# Design review: an antibody Fv against a Hyphomicrobiales excisionase

Target excisionase sequence: MNTVQNDAVAYSVADAARVSGMGRSTVYNAISAGELKARKLGKRTVVLRTDLEEWLAGAPIYSAETKADCPANRAA

Starting Fv: VH: QVQLVQSGGGLVQPGGSLRVSCAASGFTFNNFAMDWVRQAPGKGFEWVGRSIFFLNRVTTEYAASVRGRFTISRHTSEDLLYLELNTVKTEDTAVYFCARLGFIGLSLGGNEEGGAIWGQGTMVTVSS VL: DIQMTQSPSSVSASVGDRVIITCRASQGIIDELAWYQQKPGRAPRLLIYDADDLASGVPSRFSGRGSGTEFTLTINSLQPEDFATYYCQQEFDLPLTFGGGTKVEIK

Predicted structure:
């Protein structure tokens, strides 16, 4: 008789991969490494929206340094 | 009461276009993945596509058979889902169902899961 | 894509019979399989989710079993209202895919 808390949002692993732009194996590997929290809802493994957002926000920032080292940027 | 109510559909010539609509009520629409699934007369089901709302963006996926021809749009403030069928072929003739099949938006405190919800279906006939 | 192979394609049965329908996935899908009942002109009705969990309002004569690649739906003591077509559906990955259906007919 407990009311379901409807403001929690959970994704399947497959949908978490799709919305994040990651592969399914990448999401599973992150879960296995403890980098992305996963939960059980019944038998299903799910990822909370907030945990997925946190994981994505923690990704390394792309450095413009790599572009500056590109051979095309050298005087030829 | 959780409902998906469909409208639109009808007869269209090959190469033509039409739109099927789906109105959601009784649940928090933006928390759930929404799907389109079709059933050709006398046949089984074929998934058409999925729409997911995440980080204020709508992400869509399509079956290969319809990619580039069909468009799913999701109007999050109005709880509406659309399927636009373009460049239709006779093999697109089917009953089109909107459905909530994704495992998104479930509460961690709930007693019941797997609440797949289907609309009543909308017939689309592609005929010359 | 995950192919779902459902058998038999049809079965003739009498009220009170036990009916067993099988579904095989072309790769492992853990427990992420649903069973649906569909009557002519109607939307499918969810019977079983996560392979063996009974959906709300579904009579206990319906049960599901299986994991991995092999799944069954059992109807214990078939009732007149159970004459319909039954489909399995995997929810493990997109595209979502369905079995070919099993038509349960009165003998």
């Amino acid at each position: 008789m407990n009311t379901v808390q409807n403001d929690a949002v959970a994704y399947s692993v497959a949908d978490a991969a799709r919305v994040s732009g990651m592969g399914r194996s990448t999401v599973y590997n992150a879960i296995s490494a403890g980098e992305l929290k996963a939960r059980k809802l019944g038998k299903r493994t799910v990822v909370l929206r907030t945990d997925l957002e946190e994981w994505l926000a923690g990704a390394p920032i792309y450095s413009a340094e790599t572009k500056a080292d590109c051979p095309a940027n050298r005087a030829a | 009461q959780v409902q998906l109510v469909q409208s639109g559909g009808g007869l269209v010539q090959p190469g033509g276009s039409l739109r099927v609509s789906c109105a959601a009520s009784g649940f928090t629409f933006n928390n759930f993945a929404m799907d389109w699934v079709r059933q050709a007369p006398g046949k089984g089901f074929e998934w058409v596509g999925r729409s997911i709302f995440f980080l204020n963006r709508v992400t869509t996926e399509y079956a290969a058979s319809v990619r580039g021809r069909f468009t799913i749009s999701r109007h999050t403030s109005e709880d509406l889902l659309y399927l636009e069928l373009n460049t239709v072929k006779t093999e697109d003739t089917a009953v089109y169902f909107c459905a909530r099949l994704g495992f998104i938006g479930l509460s961690l405190g709930g007693n019941e899961e797997g609440g797949a919800i289907w609309g009543q279906g909308t017939m689309v006939t592609v005929s010359s | 894509d995950i192919q779902m192979t459902q058998s038999p394609s049809s079965v003739s049965a009498s009220v009170g019979d036990r009916v067993i329908i099988t579904c095989r996935a072309s790769q492992g899908i853990i427990d992420e399989l649903a069973w649906y009942q569909q009557k002519p002109g109607r939307a499918p009705r969810l019977l079983i989710y996560d392979a063996d969990d009974l959906a709300s309002g579904v009579p206990s004569r319906f049960s599901g079993r299986g994991s991995g690649t092999e799944f069954t739906l059992t109807i214990n003591s078939l009732q007149p209202e159970d004459f319909a077509t039954y489909y399995c559906q995997q929810e493990f990955d997109l595209p979502l895919t369905f079995g070919g259906g099993t038509k349960v007919e009165i003998k």

H: and L: mark the binder's heavy and light chains, numbered sequentially along each; unprefixed residues are the target's. All structures and binding changes here are computed predictions, not observations.

The starting design sits with CDR-H2 against the target's helices, where H:Phe54 lies among Tyr11, Val19, Arg49, Leu52, Glu53 and Leu56. CDR-H3 covers the strand residues Ala10, Leu41, Arg44 and Val46. H:Arg50 pairs with Asp15, while acidic light-chain residues meet Arg18, Arg24, Lys43 and Arg44.

## Mutant 1

The changes are H: isoleucine 104 to glycine, H: leucine 108 to valine and L: phenylalanine 92 to tyrosine. H:Ile104 rests on Ala10, H:Leu108 grazes Ala8, Leu41 and Leu48, and L:Phe92 brushes Arg24.

Their predicted effect is to strengthen binding, making this the current lead. H:Gly104 has no steady contact and the other two still touch only lightly, but Tyr11 gains packing from H:Phe103 and a hydrogen bond from the H:Phe53 backbone. Smaller side chains may let CDR-H3 settle better.

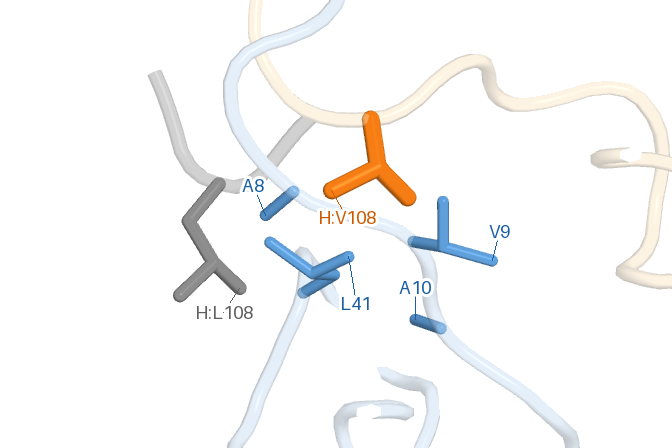
H: leucine 108 to valine near Ala8, Val9, Ala10 and Leu41, with the old side chain gray, the new one orange and target residues blue. These views use one predicted model apiece and draw its polar contacts as dashes; the discussion ignores those that don't recur across predictions.

## Mutant 2

This mutant takes H: glycine 26 to tryptophan, H: arginine 50 to tyrosine and H: serine 107 to glutamine. H:Gly26 has no steady contact, H:Arg50 bridges to Asp15 close to the like-charged Arg18, and H:Ser107 grazes Asn6.

Modelled affinity falls, and no reliable pose emerges. Losing the charge that complements Asp15 is one plausible cause.

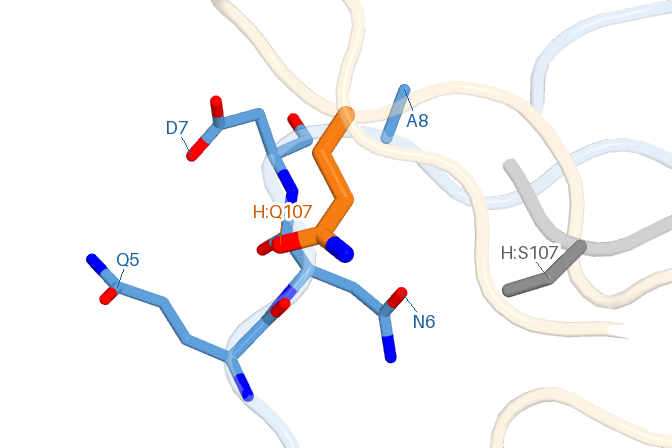
H: serine 107 to glutamine near Gln5, Asn6, Asp7 and Ala8.

## Mutant 3

Here the changes are H: leucine 55 to alanine, H: phenylalanine 103 to proline and L: aspartate 93 to glycine. H:Leu55 leans on Glu53, H:Phe103 on Tyr11 and Val46, and L:Asp93 pairs with Arg18 and Arg24.

Once they are made, the predicted interaction is severely undermined. The pose is uncertain, though removing packing and salt bridges together could explain the loss.

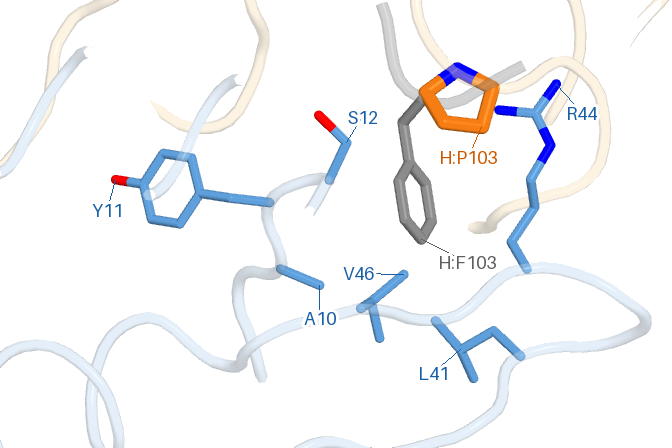
H: phenylalanine 103 to proline near Tyr11, Ser12, Arg44 and Val46.

## Mutant 4

H: phenylalanine 103 to proline returns, alongside L: isoleucine 30 to aspartate. The phenylalanine contacts Tyr11 and Val46; the isoleucine has no steady partner.

The resulting binder is predicted to grip about as firmly as the current lead, which stays. H:Pro103 lies against Ser12 and Val46, and L:Asp30 finds no partner. Since proline is tolerated here, mutant 3 probably suffers from its other changes or their combination.

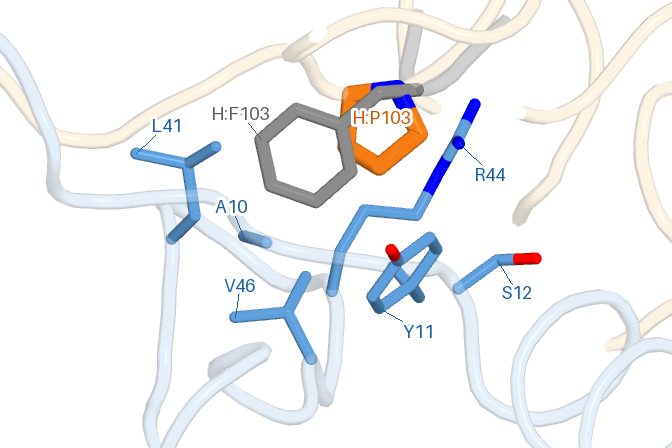
H: phenylalanine 103 to proline beside Tyr11, Ser12 and Val46.

## Mutant 5

The changes are H: phenylalanine 27 to tryptophan, H: phenylalanine 54 to valine and L: tyrosine 92 to serine. H:Phe27 makes no steady contact, H:Phe54 fills the pocket between Tyr11 and the helices, and L:Tyr92 brushes Arg24.

Predicted binding moves sharply downward, with no dependable pose. Valine may be too small for that pocket, though the other changes could contribute.

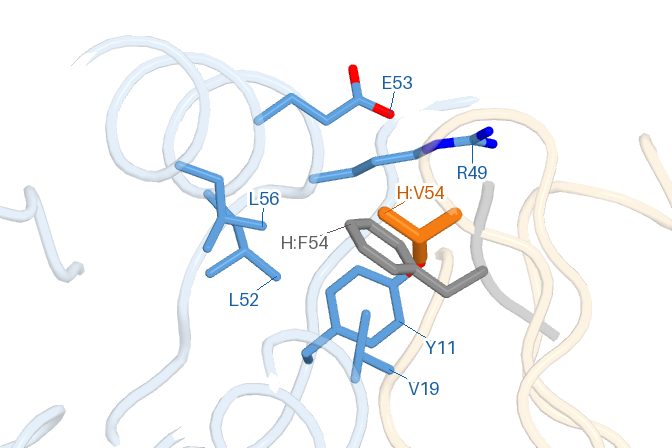
H: phenylalanine 54 to valine among Tyr11, Val19, Leu52 and Leu56.

## Mutant 6

H: phenylalanine 54 to leucine, in the same pocket, comes with H: glycine 104 to alanine, at a position without steady contact.

We would expect weaker binding than the current lead's. The model cannot place this binder confidently, so contacts do not separate the changes.

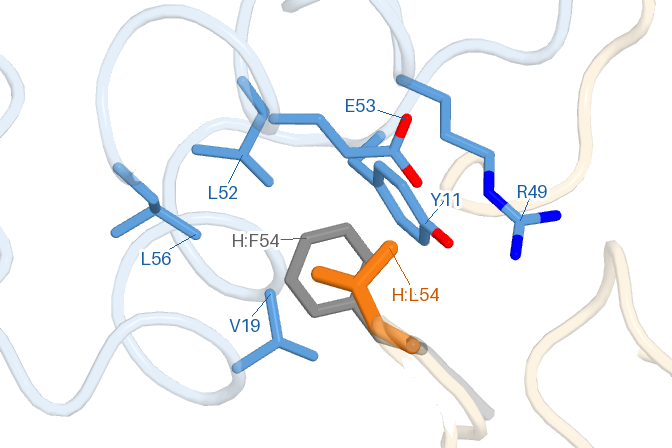
H: phenylalanine 54 to leucine among Tyr11, Val19, Arg49 and Leu52.

## Mutant 7

The only change is H: phenylalanine 27 to valine, at a CDR-H1 residue with no steady target contact.

Its computed effect is to weaken binding, and the pose becomes uncertain. Contacts do not explain this; the phenylalanine may support the loop's shape from within.

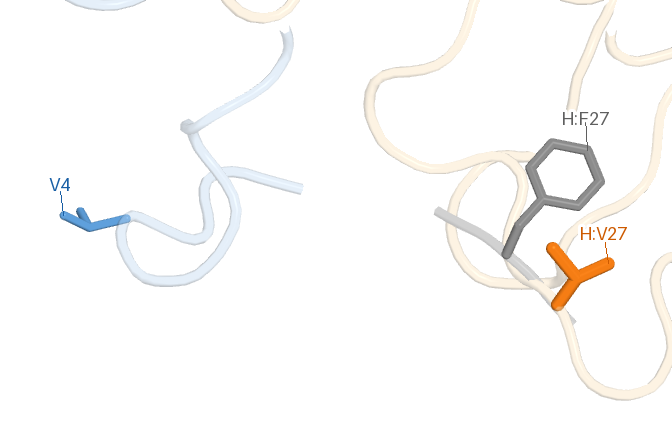
H: phenylalanine 27 to valine, shown with Val4.

## Mutant 8

H: phenylalanine 54 to leucine now stands alone, replacing the ring that touches Tyr11, Val19, Arg49, Leu52, Glu53 and Leu56.

Predicted affinity falls, again without a trustworthy pose. Hydrophobicity alone seems insufficient: the pocket probably needs the ring's size and flat shape. This change could account for mutant 6 too.

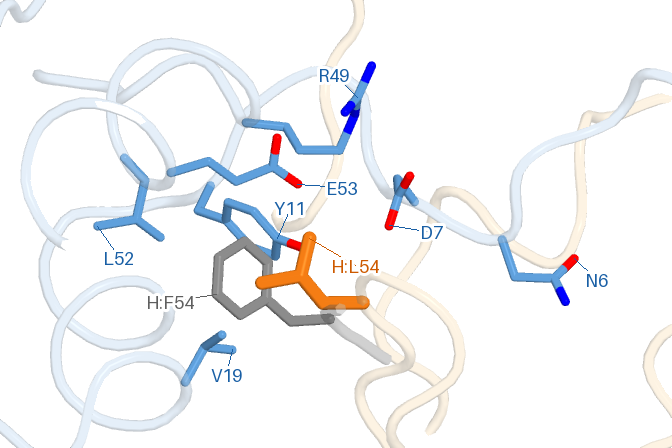
H: phenylalanine 54 to leucine near Tyr11, Val19, Arg49 and Leu52.

## Mutant 9

This mutant combines H: leucine 55 to isoleucine, H: threonine 59 to isoleucine and L: tyrosine 92 to asparagine. The old residues touch Glu53, Arg18 and, lightly, Arg24, respectively.

The modelled interaction is roughly preserved, and the current lead stays. H:Ile55 keeps Glu53, H:Ile59 shifts to Val19, and the L:Asn92 backbone hydrogen-bonds to Arg24. H:Arg57 bonds to the Val19 backbone while L:Asp31 stops packing on Lys43, so gains and losses may cancel.

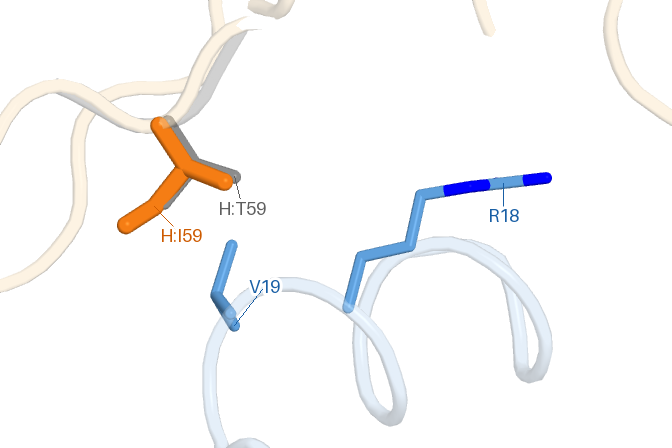
H: threonine 59 to isoleucine beside Arg18 and Val19.

## Mutant 10

The changes are H: isoleucine 52 to glutamine and H: phenylalanine 53 to arginine. H:Ile52 nestles against Tyr11, Asp15, Arg18 and Val19, and the H:Phe53 backbone bonds to Tyr11.

This binder is predicted to grip far less firmly and has no reliable pose. Polar replacements probably suit the nonpolar surface of Tyr11 and Val19 poorly.

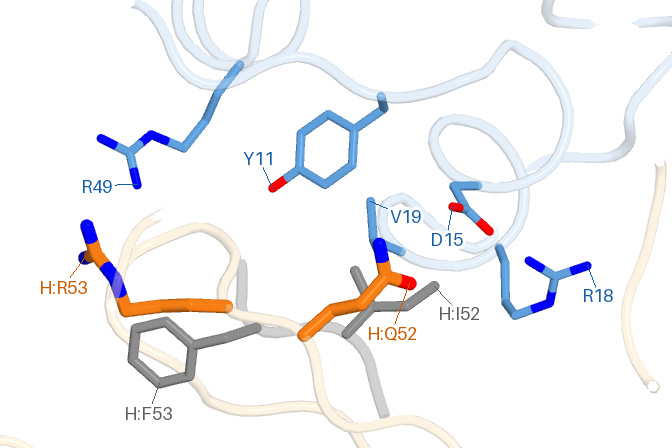
H: isoleucine 52 to glutamine and H: phenylalanine 53 to arginine near Tyr11, Asp15, Val19 and Arg49.

## Mutant 11

H: leucine 106 to phenylalanine is paired with L: leucine 94 to phenylalanine. The first leucine just reaches Leu41; the second rests on Arg18.

Computed binding moves upward, and this becomes the current lead. H:Phe106 packs against Leu41, and L:Phe94 spans Ala14 and Arg18. Nearby, H:Arg50 packs on Asp15, H:Thr59 reaches Val19 and the H:Thr60 backbone bonds to Arg18. The larger rings may fill space well enough to outweigh losing the L:Asp93 bridge to Arg18 and H:Phe103's contact with Tyr11.

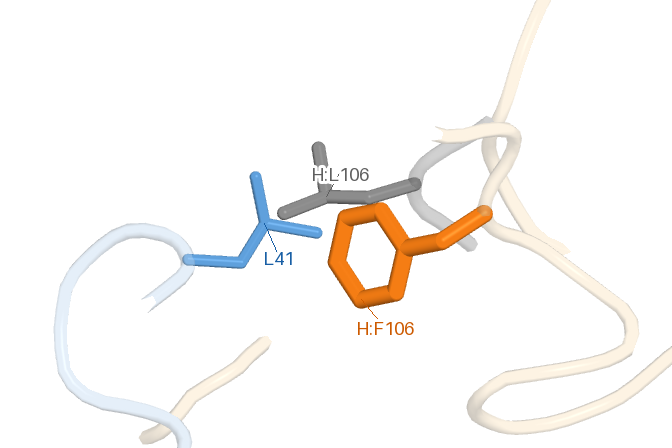
H: leucine 106 to phenylalanine beside Leu41.

## Mutant 12

The changes are H: isoleucine 52 to leucine, H: threonine 59 to valine and L: aspartate 52 to arginine. Both heavy-chain residues touch Arg18 and Val19, H:Ile52 also meets Tyr11 and Asp15, and L:Asp52 pairs with Lys43.

Expected binding is on par with the current lead, which stays. The heavy-chain replacements keep most contacts, though H:Leu52 loses Tyr11. L:Arg52 puts like charge near Lys43, suggesting that this salt bridge is dispensable or its loss is offset.

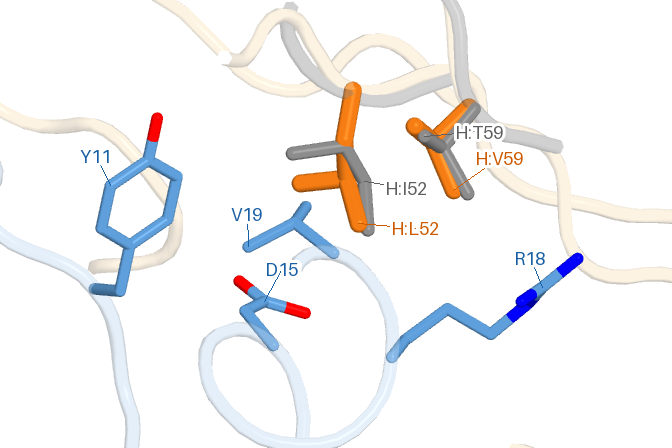
H: isoleucine 52 to leucine and H: threonine 59 to valine near Tyr11, Asp15, Arg18 and Val19.

## Mutant 13

The single change is H: alanine 33 to serine, where the alanine lightly touches Asp15.

It is predicted to strengthen binding and is carried into the current lead. H:Ser33 hydrogen-bonds to Asp15, although L:Phe94 loses its packing on Arg18. The hydroxyl likely gives the carboxylate a partner while adding little bulk.

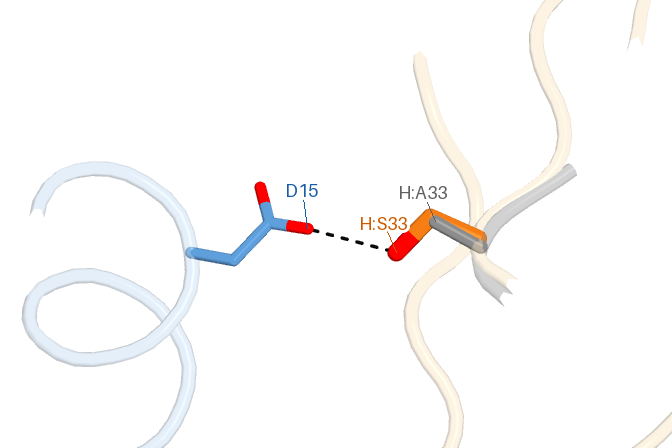
H: alanine 33 to serine beside Asp15.

## Mutant 14

This mutant takes H: serine 33 to asparagine, H: isoleucine 52 to threonine and H: threonine 59 to arginine. H:Ser33 bonds to Asp15, H:Ile52 covers Tyr11, Asp15, Arg18 and Val19, and H:Thr59 touches Arg18 and Val19.

Modelled affinity falls steeply. H:Asn33 keeps the hydrogen bond and H:Arg59 bonds to the Val19 backbone, but H:Thr52 retains only Val19. H:Arg50's packing on Asp15 and H:Thr60's bond to Arg18 also go. Thinner packing on this helix is a likely cause.

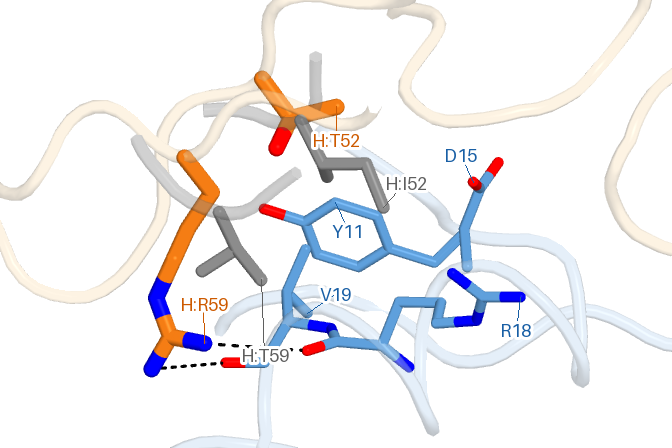
H: isoleucine 52 to threonine and H: threonine 59 to arginine near Tyr11, Asp15, Arg18 and Val19.

## Mutant 15

The changes are H: glycine 105 to methionine, H: serine 107 to valine and L: aspartate 31 to histidine. The H:Gly105 backbone bonds to Asp15, H:Ser107 grazes Ala8, and L:Asp31 lies against Lys43.

With these made, the predicted interaction is strengthened, giving a new current lead. H:Met105 keeps the backbone bond and packs on Val9 and Tyr11, H:Val107 meets Asp7, and L:His31 adds a bond to the Lys43 backbone. H:Gly104 pairs backbone to backbone with Ser12. Closer coverage of the strand plausibly outweighs losses that include the L:Glu91 bridge to Arg44.

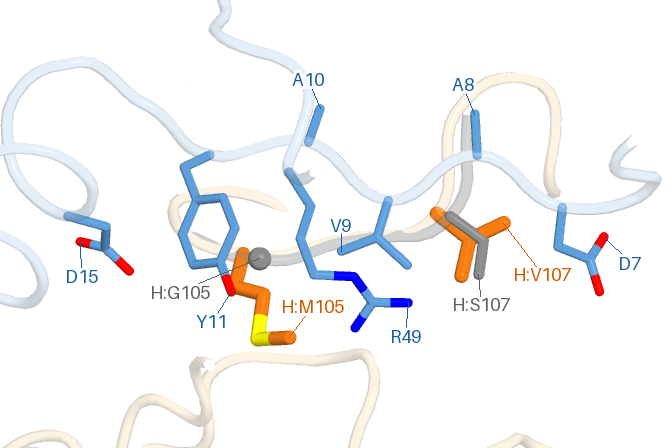
H: glycine 105 to methionine and H: serine 107 to valine along Asp7, Val9, Tyr11 and Asp15.

## Mutant 16

H: arginine 50 to lysine accompanies H: phenylalanine 54 to proline. The arginine packs and pairs with Asp15; the phenylalanine occupies the helical pocket.

The binder is predicted to grip far less firmly. H:Lys50 preserves both interactions with Asp15, whereas H:Pro54 touches only Val19, and H:Phe53 loses its backbone bond to Tyr11. The vacated pocket is the likelier cause, consistent with mutant 8.

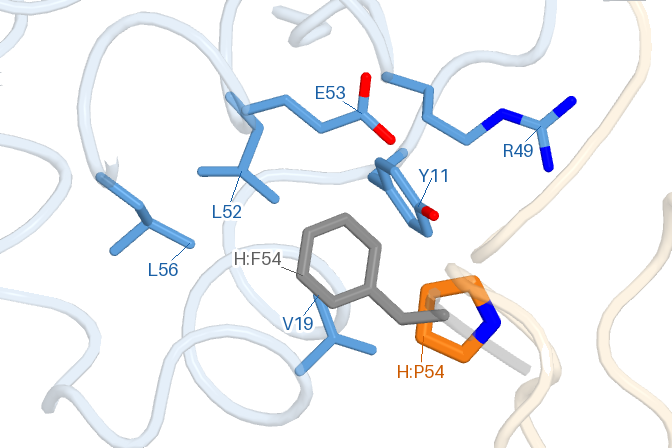
H: phenylalanine 54 to proline among Tyr11, Val19, Leu52 and Leu56.

## Mutant 17

The changes are H: serine 33 to glycine, H: phenylalanine 106 to leucine and L: phenylalanine 94 to tyrosine. H:Ser33 bonds to Asp15, and L:Phe94 covers Ala14 and Arg18. H:Phe106 packs on Ala10, Leu41 and Val46, and pairs with the Ala10 backbone.

Computed binding moves far downward. H:Gly33 loses Asp15, H:Leu106 keeps only Leu41, and backbone-mediated bonds from H:Met105 to Asp15 and L:His31 to Lys43 disappear. L:Tyr94 bonds to Asp15, apparently too little to compensate.

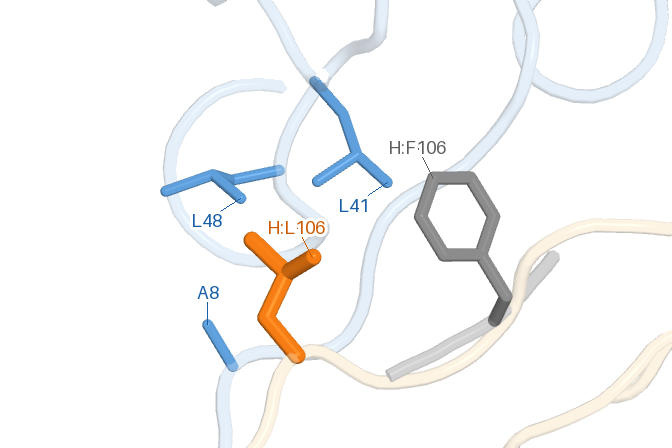
H: phenylalanine 106 to leucine near Ala8, Leu41 and Leu48.

## Mutant 18

H: methionine 105 to tyrosine comes with L: aspartate 93 to isoleucine. H:Met105 lies on Val9 and Tyr11 with its backbone bonded to Asp15; L:Asp93 only grazes Ala14 and Arg24.

We would expect much weaker binding than the current lead's. H:Tyr105 merely brushes Ala10 and Tyr11, L:Ile93 has no steady contact, and CDR-H3 loses its backbone pairing with Ala8, Ala10 and Ser12, despite some gains at Arg18 and Arg24. The rigid ring may pry the loop off the strand.

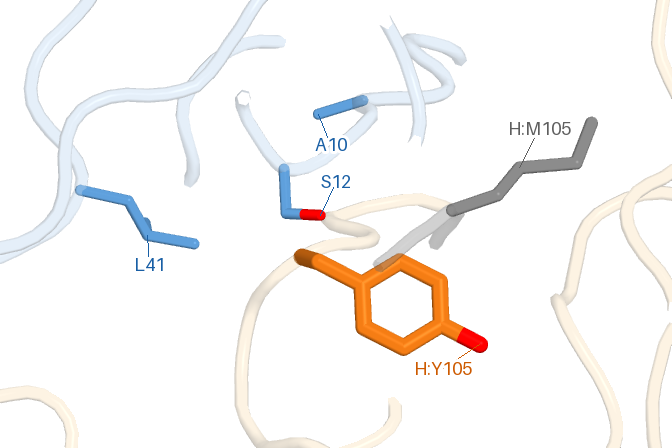
H: methionine 105 to tyrosine near Ala10, Ser12 and Leu41.

## The best design and what the target wants

Mutant 15 is best overall, carrying the changes from mutants 1, 11, 13 and 15. It is predicted to bind far better than the start, with a confidently modelled interface.

Final Fv: VH: QVQLVQSGGGLVQPGGSLRVSCAASGFTFNNFSMDWVRQAPGKGFEWVGRSIFFLNRVTTEYAASVRGRFTISRHTSEDLLYLELNTVKTEDTAVYFCARLGFGMFVVGGNEEGGAIWGQGTMVTVSS VL: DIQMTQSPSSVSASVGDRVIITCRASQGIIHELAWYQQKPGRAPRLLIYDADDLASGVPSRFSGRGSGTEFTLTINSLQPEDFATYYCQQEYDFPLTFGGGTKVEIK

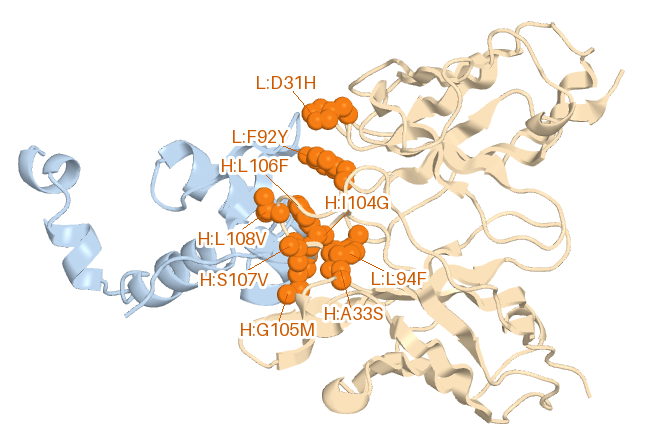
The final complex, with the target pale blue, the binder pale orange and side chains that differ from the start as orange spheres.

The predictions favor a CDR-H3 that runs alongside the target's first strand, with H:Gly104, H:Phe106 and H:Val108 pairing with the backbones of Ser12, Ala10 and Ala8. Flexible H:Met105 suits Val9 and Tyr11, and aromatic H:Phe106 suits Leu41 and Val46, though neither is tested alone.

On the helices, they favor phenylalanine at H:54 and a branched hydrophobe at H:52. Asp15 is best served by a small hydrogen-bond donor at H:33 and a positive charge at H:50. In the light chain, L:Phe94 covers Ala14 and Arg18, L:Tyr92 meets Arg24, and acidic residues face Lys43 and Arg44. H:55, H:59 and H:103 appear to tolerate some variation.

The predictions argue against shrinking H:Phe54 or H:Phe27, the clearest lessons from single changes. Combined changes also caution against polar residues at H:52, tyrosine at H:105, and anything that loosens the backbone pairing along the strand.